# Side-chain requirements of an antibody interface with a DksA-type protein

The surface that the binder covers on the DksA C4-type domain-containing protein from Salinivibrio combines a helical face with neighbouring loops. The helix presents small and aliphatic side chains among charged ones, while the loop that follows it is rich in acidic residues and exposes backbone groups for hydrogen bonding.

Target sequence: MDTTTLAQLGRELNRERTELVATLTTRLREDWDKHCENLTISDLIKESQGVPGAIRCLGERLEKVDAALCAMDLEIYGLCADCESDIPLDDLMKDAAEQRCPQCRASNYYHHDPATRQATAGERKTV

Starting antibody Fv: VH: QVQLVQSGAEVKKPGSSVKVSCKASGYIFLVMTINWVRQAPGQGLEYLGIINMLSGSTNYNEKFKGRVTITADKSTSTAYMELSSLRSEDTAVYYCARLFIVRRKRSSNLDVWGQGTMVTVSS VL: DVVMTQSPLSLPVTLGQPASISCRSSQSLVDSNGNIRLYWFQQRPGQSPRRLIYQASNRSSGVPDRFSGSGSGTDFTLKISRVEAEDVGVYYCMQRVQVIATFGQGTKLEIK

Predicted structure:
Amino acid sequence: MDTTTLAQLGRELNRERTELVATLTTRLREDWDKHCENLTISDLIKESQGVPGAIRCLGERLEKVDAALCAMDLEIYGLCADCESDIPLDDLMKDAAEQRCPQCRASNYYHHDPATRQATAGERKTV
Amino acid sequence: QVQLVQSGAEVKKPGSSVKVSCKASGYIFLVMTINWVRQAPGQGLEYLGIINMLSGSTNYNEKFKGRVTITADKSTSTAYMELSSLRSEDTAVYYCARLFIVRRKRSSNLDVWGQGTMVTVSS
Amino acid sequence: DVVMTQSPLSLPVTLGQPASISCRSSQSLVDSNGNIRLYWFQQRPGQSPRRLIYQASNRSSGVPDRFSGSGSGTDFTLKISRVEAEDVGVYYCMQRVQVIATFGQGTKLEIK
């Protein structure tokens, strides 16, 4: 991935993180009377997990966006978290916070069936 | 700096289970995959499985399918490996590790191993 | 499963002399992006393992330049140009072309 594209994706992630923090902080204050303006991002995510609905979903997105920025800082951005294969650029352009390559996303080693236990886990996968 | 700190040694009876913890210290636990590897006394390294700390996604060595379960608690930055139906051949040092980080500019110490947890299975 | 075979399994070496460890895989370790998913680890007596080489030929930080890795496809070599006393230990190759890694048997390096 070239330096210009990496910088573009980083700017998109930073903008989204800023917007998510602002939205979460506002909603927690207005809807739940929680004052979270001085929390770290990690602590803000933890607070959002204790609240159902849209706030939890925003917190989950913030966690994913923050993890992608951490990966950039560590110079491992764009590697699949499961197998370390390159994530296709087209996937990162669709969602800059994408963590998994298509092969690992397609692999389902856990099937949850409400009527029975999951049948198989750990189906064979190729990196 | 990231460290992996494991729970203490365990002595177990055959047929029981053991759960080893691996706490990641440092800010970057959300981007970590935690690998589990064991080493029987005088033997080589054997891979057990892997967990993505953010998603909870796991993969297991089929040799241990059904006996090994790997989980994560994001709130405490801790991964767990549970091995059930223990046998004497499961006596080993169990390691958690971050094995597969590729960095071009800062090829510093992102490969990190826990100190190991001795699990002894005896009657 | 990808089988990793090391040779020799025991390697006595005189201080200051070169050492060479072979690792062969049952399948190509080149992934769909052209990366070679072969890694070398060193385990000194009484210590946790540490990574020496990643992607067949790249030294990890803090690894002396007397260590070098080479190879492609299914045949790989770790070389130590001049063995020092601190190099005593067991060396493992490992593949990660599949989701589940596998290790070679290990090569025990000892000083004669």

All structures and binding outcomes described here come from prediction, and none has been measured. Binder residues are prefixed VH or VL, and unprefixed residues belong to the target. Numbering is sequential along each chain rather than following an antibody scheme. Each variant is built from and compared with the reference, the best design up to that point.

## CDR-H3 and the helical face

Variant 1 combines VH Ile101Asn and VL Arg37His. In CDR-H3, the isoleucine rests against Ile76 and forms a backbone hydrogen bond to Glu84, while the CDR-L1 arginine bonds to the Cys83 backbone. The pair is predicted to destabilize the complex, though with some doubt, and is not kept. No reliable pose emerges, so the contacts cannot explain the result.

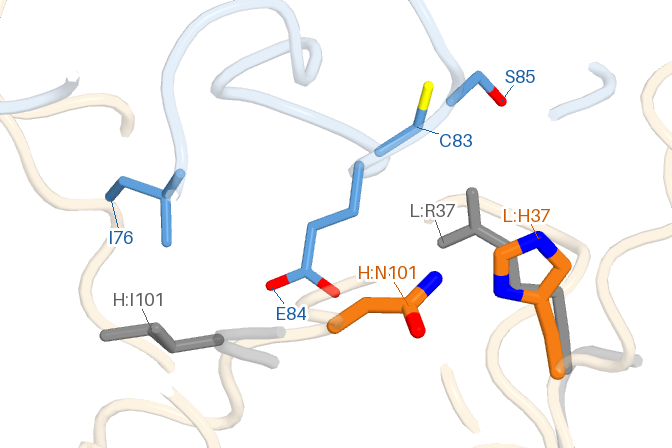
VH Ile101Asn and VL Arg37His overlaid on the earlier pose, with old side chains gray, new ones orange, and target Ile76, Cys83, Glu84 and Ser85 blue. Throughout, dashed lines are the polar contacts of just the one model drawn; a bond that most other predictions lack is treated as absent in the text.

Variant 2, VH Leu54Thr, alters a CDR-H2 residue lying against Glu63 and Gln99. This mutation is predicted to destabilize the complex, and the starting design remains the reference. The variant cannot be placed confidently, but the shorter, β-branched threonine may fit poorly where leucine spans helix and loop.

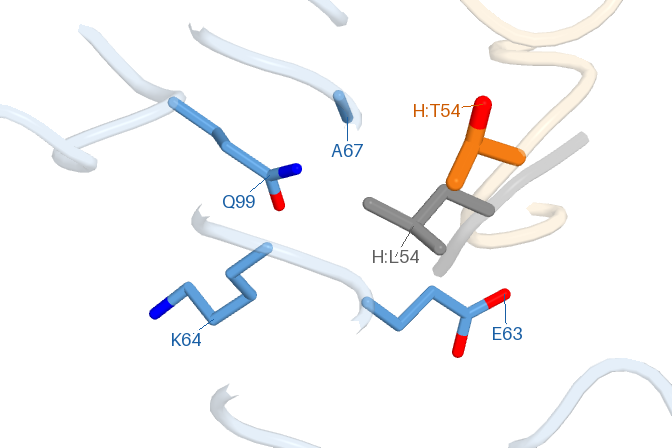
VH Leu54Thr beside Glu63, Lys64, Ala67 and Gln99.

Variant 3 carries VH Leu30Thr, VH Arg103Gln and VH Arg106Lys. The CDR-H1 leucine grazes Asp66, Ala67 and Gln99; in CDR-H3, VH Arg103 bonds to the Leu74 backbone and VH Arg106 forms a salt bridge with Glu75. Together the mutations are predicted to stabilize the complex, and all enter the reference. VH Thr30 makes only light contact and neither new CDR-H3 residue engages steadily, but VH Val102 now meets Glu84 and VH Arg104 meets Leu79. The loop may settle better overall, although no single mutation can be credited.

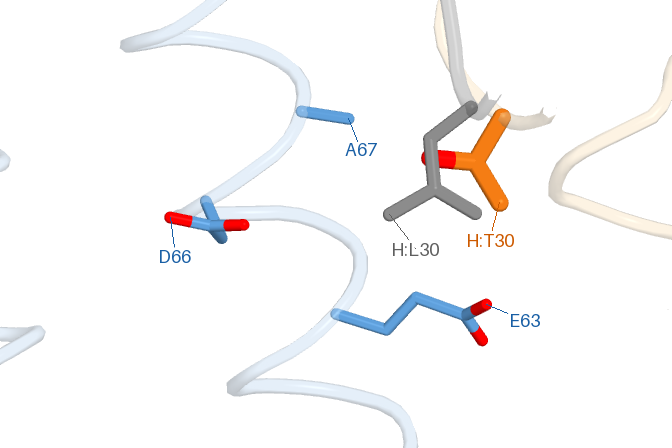
VH Leu30Thr near Glu63, Asp66 and Ala67.

In variant 4, VL Arg96Lys replaces a CDR-L3 arginine that now only brushes Asp82 and Cys83. Predicted stability is essentially unchanged, so arginine stays. The pose shifts and lysine remains loosely beside Asp82, suggesting that either cation serves for this marginal contact.

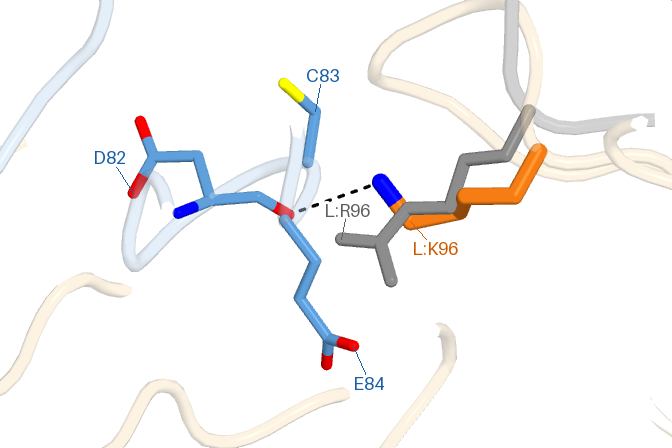
VL Arg96Lys near Asp82, Cys83 and Glu84.

Variant 5 introduces VH Leu54Ile, VH Lys106Val and VH Ser107Asp. The leucine lies against Glu63, Lys64, Ala67 and Gln99, the lysine has no steady partner, and the serine skims Leu74 and Glu75. The set is predicted to destabilize the complex strongly and is discarded. Without a dependable pose, explanations are tentative: β-branching may again be unsuitable at VH position 54, and the new aspartate may be repelled by Glu75.

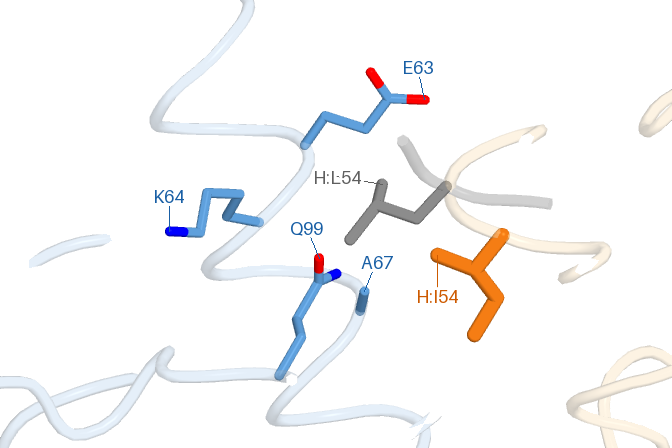
VH Leu54Ile with Glu63, Lys64, Ala67 and Gln99.

## CDR-H1 and the acidic loop

Variant 6 pairs VH Thr33Ser with VH Val102Ile. The CDR-H1 threonine bonds to the Ala81 backbone, and the valine contacts Leu79 and Glu84. A large stabilization is predicted, making this the reference. In a shifted pose, VH Ser33 keeps the Ala81 bond, adds a backbone-to-backbone bond there and also bonds to Asp82. VH Ile102 covers Leu79 and forms a backbone bond to Glu84. Elsewhere, the VH Thr30 backbone bonds to Gln99 and VH Phe100 reaches Leu79, while CDR-H1 loses contacts with Ala67 and Leu74. The smaller serine plausibly lets the acidic loop approach more closely, though its effect is not separated from that of isoleucine.

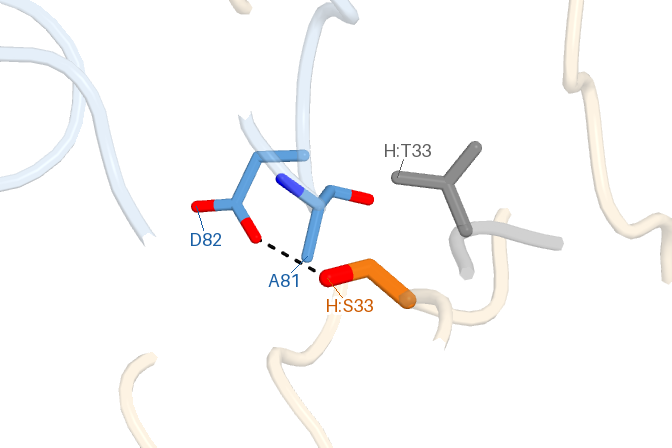
VH Thr33Ser beside Ala81 and Asp82.

Variant 7 comprises VH Val31Tyr, VH Ser57Lys and VH Asn59Pro. The valine sits on Cys70 and Ala71 in the helix; both CDR-H2 residues lightly touch Arg100, and the asparagine also grazes Ser107. The combination is predicted to destabilize the complex markedly and is dropped. Tyrosine meets Ala67, lysine Arg100 and proline Ser107, but the pose moves, breaking the backbone bonds from VH Thr30 to Gln99 and VH Ser33 to Ala81. A bulky ring against the helix could be responsible, as could charge repulsion or proline's rigidity.

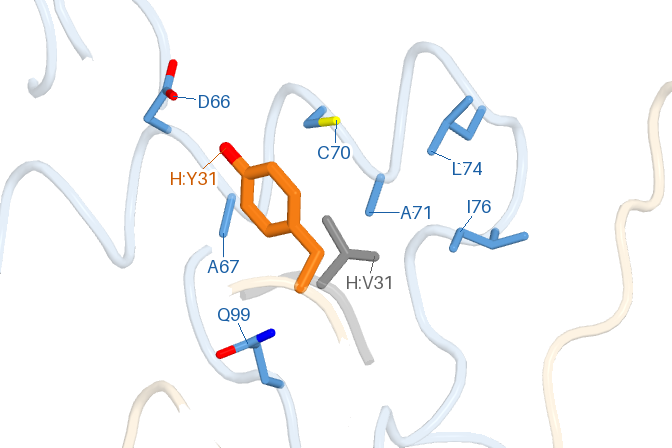
VH Val31Tyr among residues including Ala67, Cys70, Ala71 and Leu74.

Variant 8 changes CDR-L3 through VL Arg96Val and VL Val99Met. Here the arginine bonds to the Asp82 backbone and lies against Cys83, while the valine touches Cys104. The complex is predicted to be destabilized, and neither mutation is retained. Methionine reaches Asp82, Cys104 and Tyr109, but VL Val96 has no lasting contact, and the altered pose lifts VH Phe100 from Ile76 and Leu79. These losses appear to outweigh methionine's wider reach.

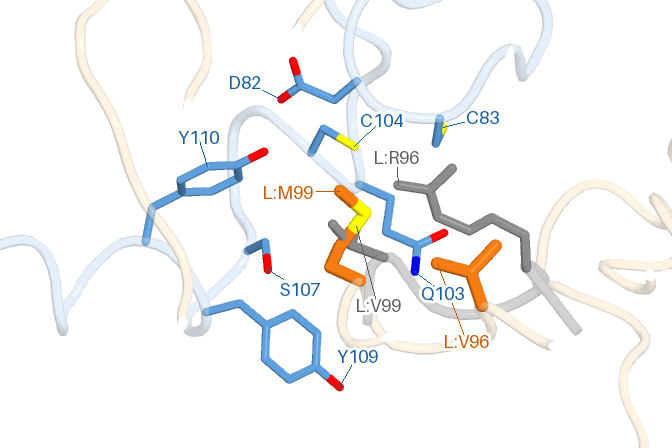
VL Val99Met and VL Arg96Val around Asp82, Cys83, Cys104 and Tyr109.

Variant 9, VH Met32Phe, replaces a CDR-H1 side chain resting on Ile76 and Glu84. It is predicted to stabilize the complex and is carried forward. The ring lies on Leu74 and Ile76, a hydrophobic patch that probably suits a rigid, nonpolar surface. As the pose adjusts, VH Thr30 gains contact with Glu63, VH Val31 with Ala67 and VL Arg37 with Glu84, although VH Ser33 loses its backbone-to-backbone bond.

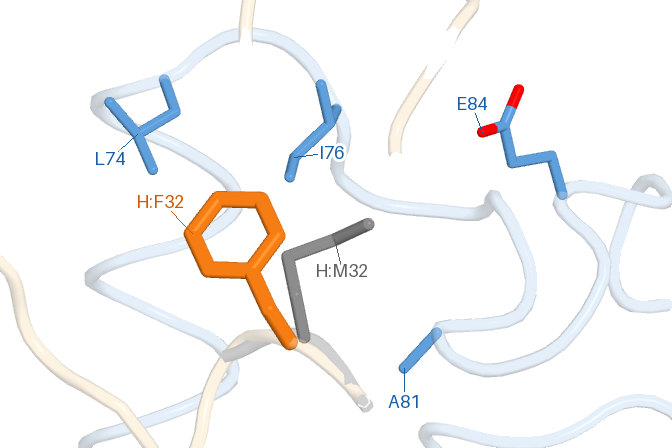
VH Met32Phe with Leu74, Ile76, Ala81 and Glu84.

Variant 10 joins VH Thr30Leu to VH Ser57Asp. The threonine contacts Glu63 and bonds through its backbone to Gln99, whereas the serine only skims Arg100 and Asn108. Strong destabilization is predicted, so the reference stands. Leucine preserves the threonine's contacts and aspartate forms a salt bridge with Arg100, yet the binder shifts, and VH Val31, VL Arg37 and VL Arg96 lose packing against Ala67, Glu84 and Cys83 respectively. The local contacts do not explain the penalty, which may arise from this displacement.

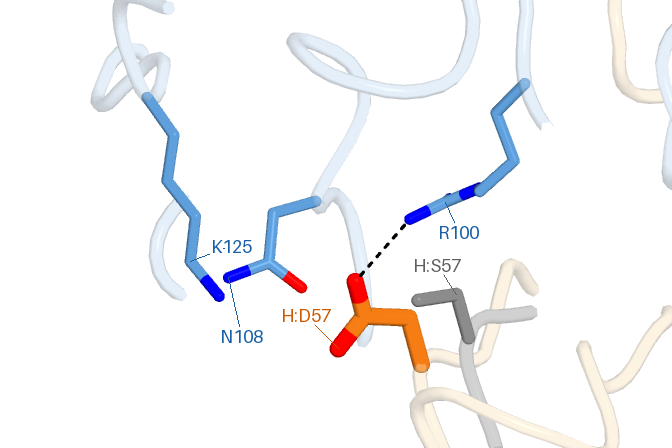
VH Ser57Asp near Arg100, Asn108 and Lys125.

Variant 11 contains VH Leu54Ser, VH Lys105Arg and VL Tyr39Arg. The leucine spans Glu63, Lys64 and Gln99, the lysine lies along Glu75, and the CDR-L1 tyrosine scarcely reaches Glu84. These mutations are predicted to destabilize the complex greatly and are set aside. VH Arg105 adds a bond to the Asp73 backbone and VL Arg39 a salt bridge with Glu84, but VH Ser54 retains only faint contacts. Lost leucine packing is a likely contributor, consistent with variant 2.

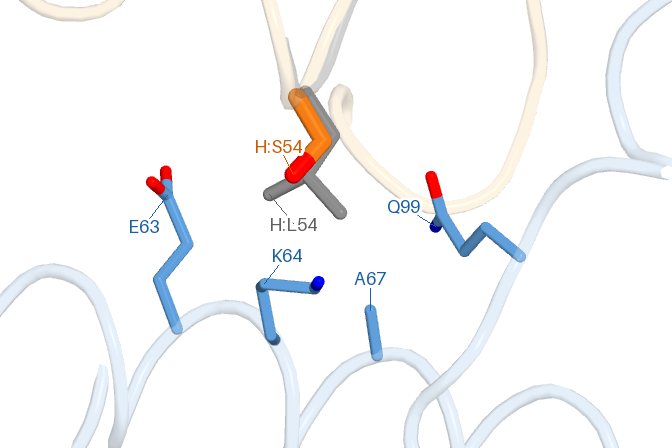
VH Leu54Ser facing Glu63, Lys64, Ala67 and Gln99.

In variant 12, VH Ser33Arg replaces the serine that bonds to Asp82 and the Ala81 backbone. The prediction is a large destabilization, and serine is kept. Arginine holds the Ala81 bond and pairs with Glu84, but the Asp82 bond disappears. The shifted pose also separates VH Thr30 from Glu63 and Gln99, and VH Val31 from Ala71. The site seems too confined to accept a long side chain without displacing CDR-H1.

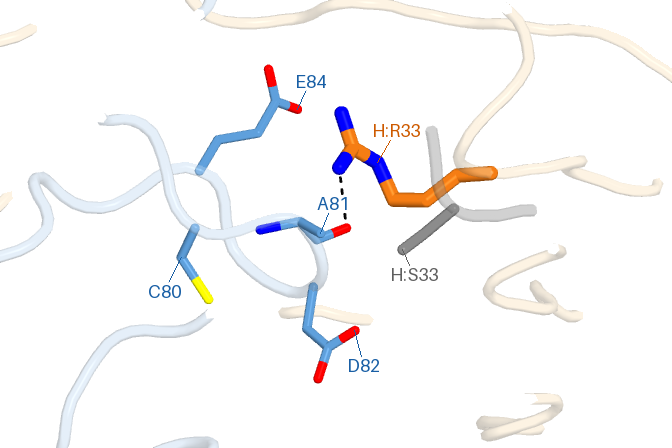
VH Ser33Arg beside Cys80, Ala81, Asp82 and Glu84.

## CDR-H2 and the interface rim

Variant 13, VH Asn52Tyr, changes a CDR-H2 residue that hydrogen bonds to both Asp82 and Gln99. It is predicted to destabilize the complex severely and is not adopted. The ring presses on Ala81, Asp82 and Arg100 without replacing those bonds, and VH Thr30 releases Gln99 as the pose moves. A compact amide appears better suited to linking these polar partners.

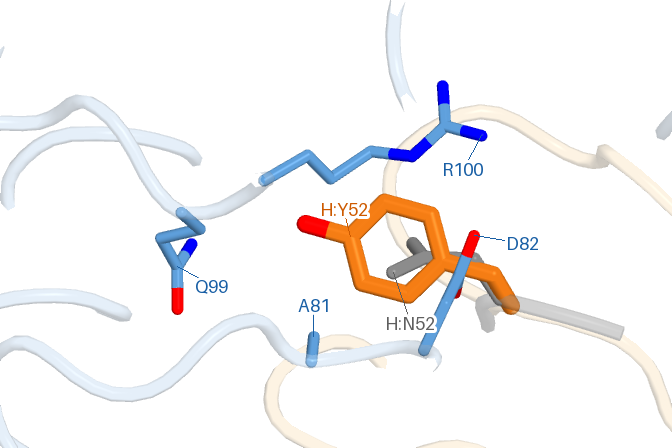
VH Asn52Tyr among Ala81, Asp82, Gln99 and Arg100.

Variant 14 combines VL Ile36Thr, at a CDR-L1 position without persistent target contact, and VL Val97Leu, where CDR-L3 grazes Gln103. The complex is predicted to be about as stable as before, leaving the reference in place. The contacts are likewise unchanged, presumably because both positions are peripheral.

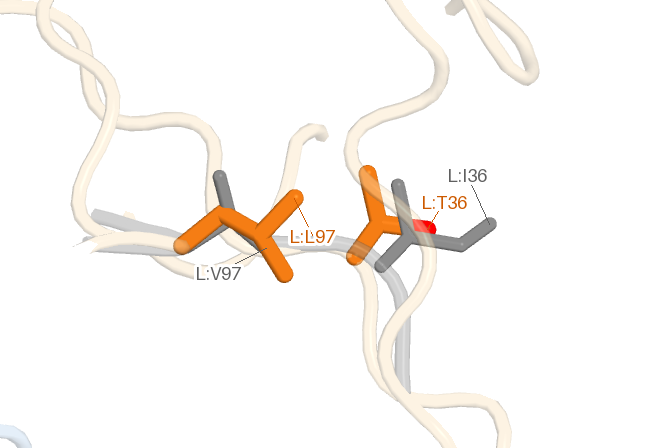
VL Val97Leu and VL Ile36Thr, with no target residue close enough to draw.

Variant 15 introduces VH Met53Ile and VH Thr58Ala into CDR-H2. The methionine has no steady target partner, and the threonine brushes Asn108, Tyr109 and Tyr110. The pair is predicted to stabilize the complex and joins the reference. Isoleucine remains unengaged, but VH Ala58 forms a backbone-to-backbone bond with Tyr110, and VH Asn52 fits more closely against Asp82. Trimming the threonine may let the backbones meet, though an indirect contribution from isoleucine cannot be excluded.

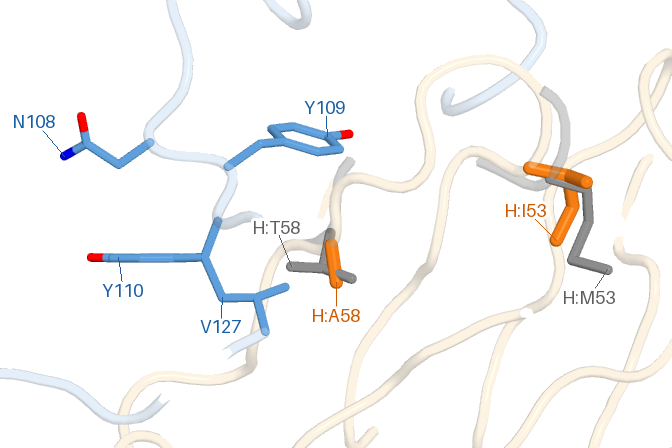
VH Thr58Ala and VH Met53Ile with Asn108, Tyr109, Tyr110 and Val127.

Variant 16, VH Asn52Phe, replaces the asparagine that bonds to Asp82 and Gln99 and rests against Asp82 and Arg100. Pronounced destabilization is predicted, and asparagine stays. Phenylalanine contacts Ala81, Gln99 and Arg100 but offers no hydrogen-bonding side chain, and both VH Thr30 and VH Leu54 lose their hold on Gln99. As with tyrosine, aromatic packing seems unable to replace the polar network.

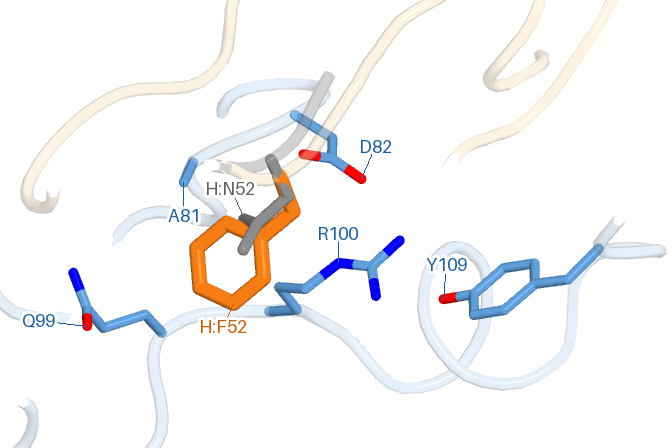
VH Asn52Phe among Ala81, Asp82, Gln99, Arg100 and Tyr109.

## The interface as a whole

The best design is variant 15, predicted to form a far more stable complex than the starting Fv, with a confidently modelled interface. Its mutations all lie in VH: Leu30Thr, Met32Phe, Thr33Ser, Met53Ile, Thr58Ala, Val102Ile, Arg103Gln and Arg106Lys.

Final sequence: VH: QVQLVQSGAEVKKPGSSVKVSCKASGYIFTVFSINWVRQAPGQGLEYLGIINILSGSANYNEKFKGRVTITADKSTSTAYMELSSLRSEDTAVYYCARLFIIQRKKSSNLDVWGQGTMVTVSS VL: DVVMTQSPLSLPVTLGQPASISCRSSQSLVDSNGNIRLYWFQQRPGQSPRRLIYQASNRSSGVPDRFSGSGSGTDFTLKISRVEAEDVGVYYCMQRVQVIATFGQGTKLEIK

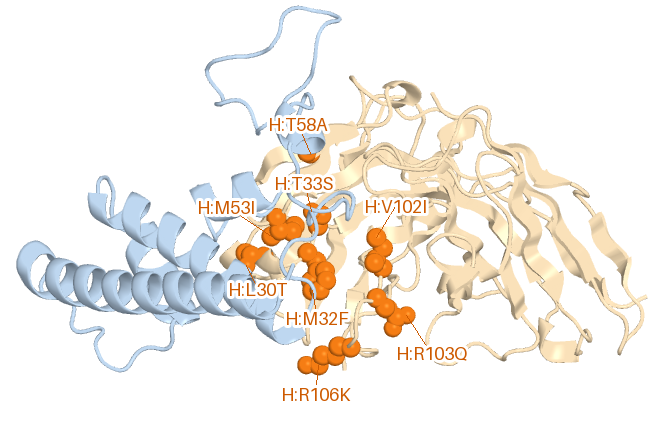
The final complex, with the target pale blue, the binder pale orange and side chains differing from the start as orange spheres.

Along the helix and its end, the predictions favor well-fitted nonpolar side chains: leucine at VH 54 against Glu63 and Lys64, phenylalanine at VH 32 over Leu74 and Ile76 and, less certainly, valine at VH 31. Around Ala81, Asp82 and Gln99 they favor compact hydrogen-bonding residues, VH Ser33 and VH Asn52, supported by the VH Thr30 backbone. VH Phe100, VH Ile101 and VH Ile102 supply hydrophobic cover and backbone bonds to Glu84, VL Arg37 and VL Arg96 engage the acidic loop's backbone, and the small VH Ala58 accompanies backbone pairing with Tyr110.

The predictions disfavor aromatic rings at VH 52, a long cation at VH 33, and short or β-branched residues at VH 54. They also caution against adding salt bridges at the expense of existing packing, and against changes that break the bond from VH Thr30 to Gln99, whose loss repeatedly accompanies strong predicted destabilization.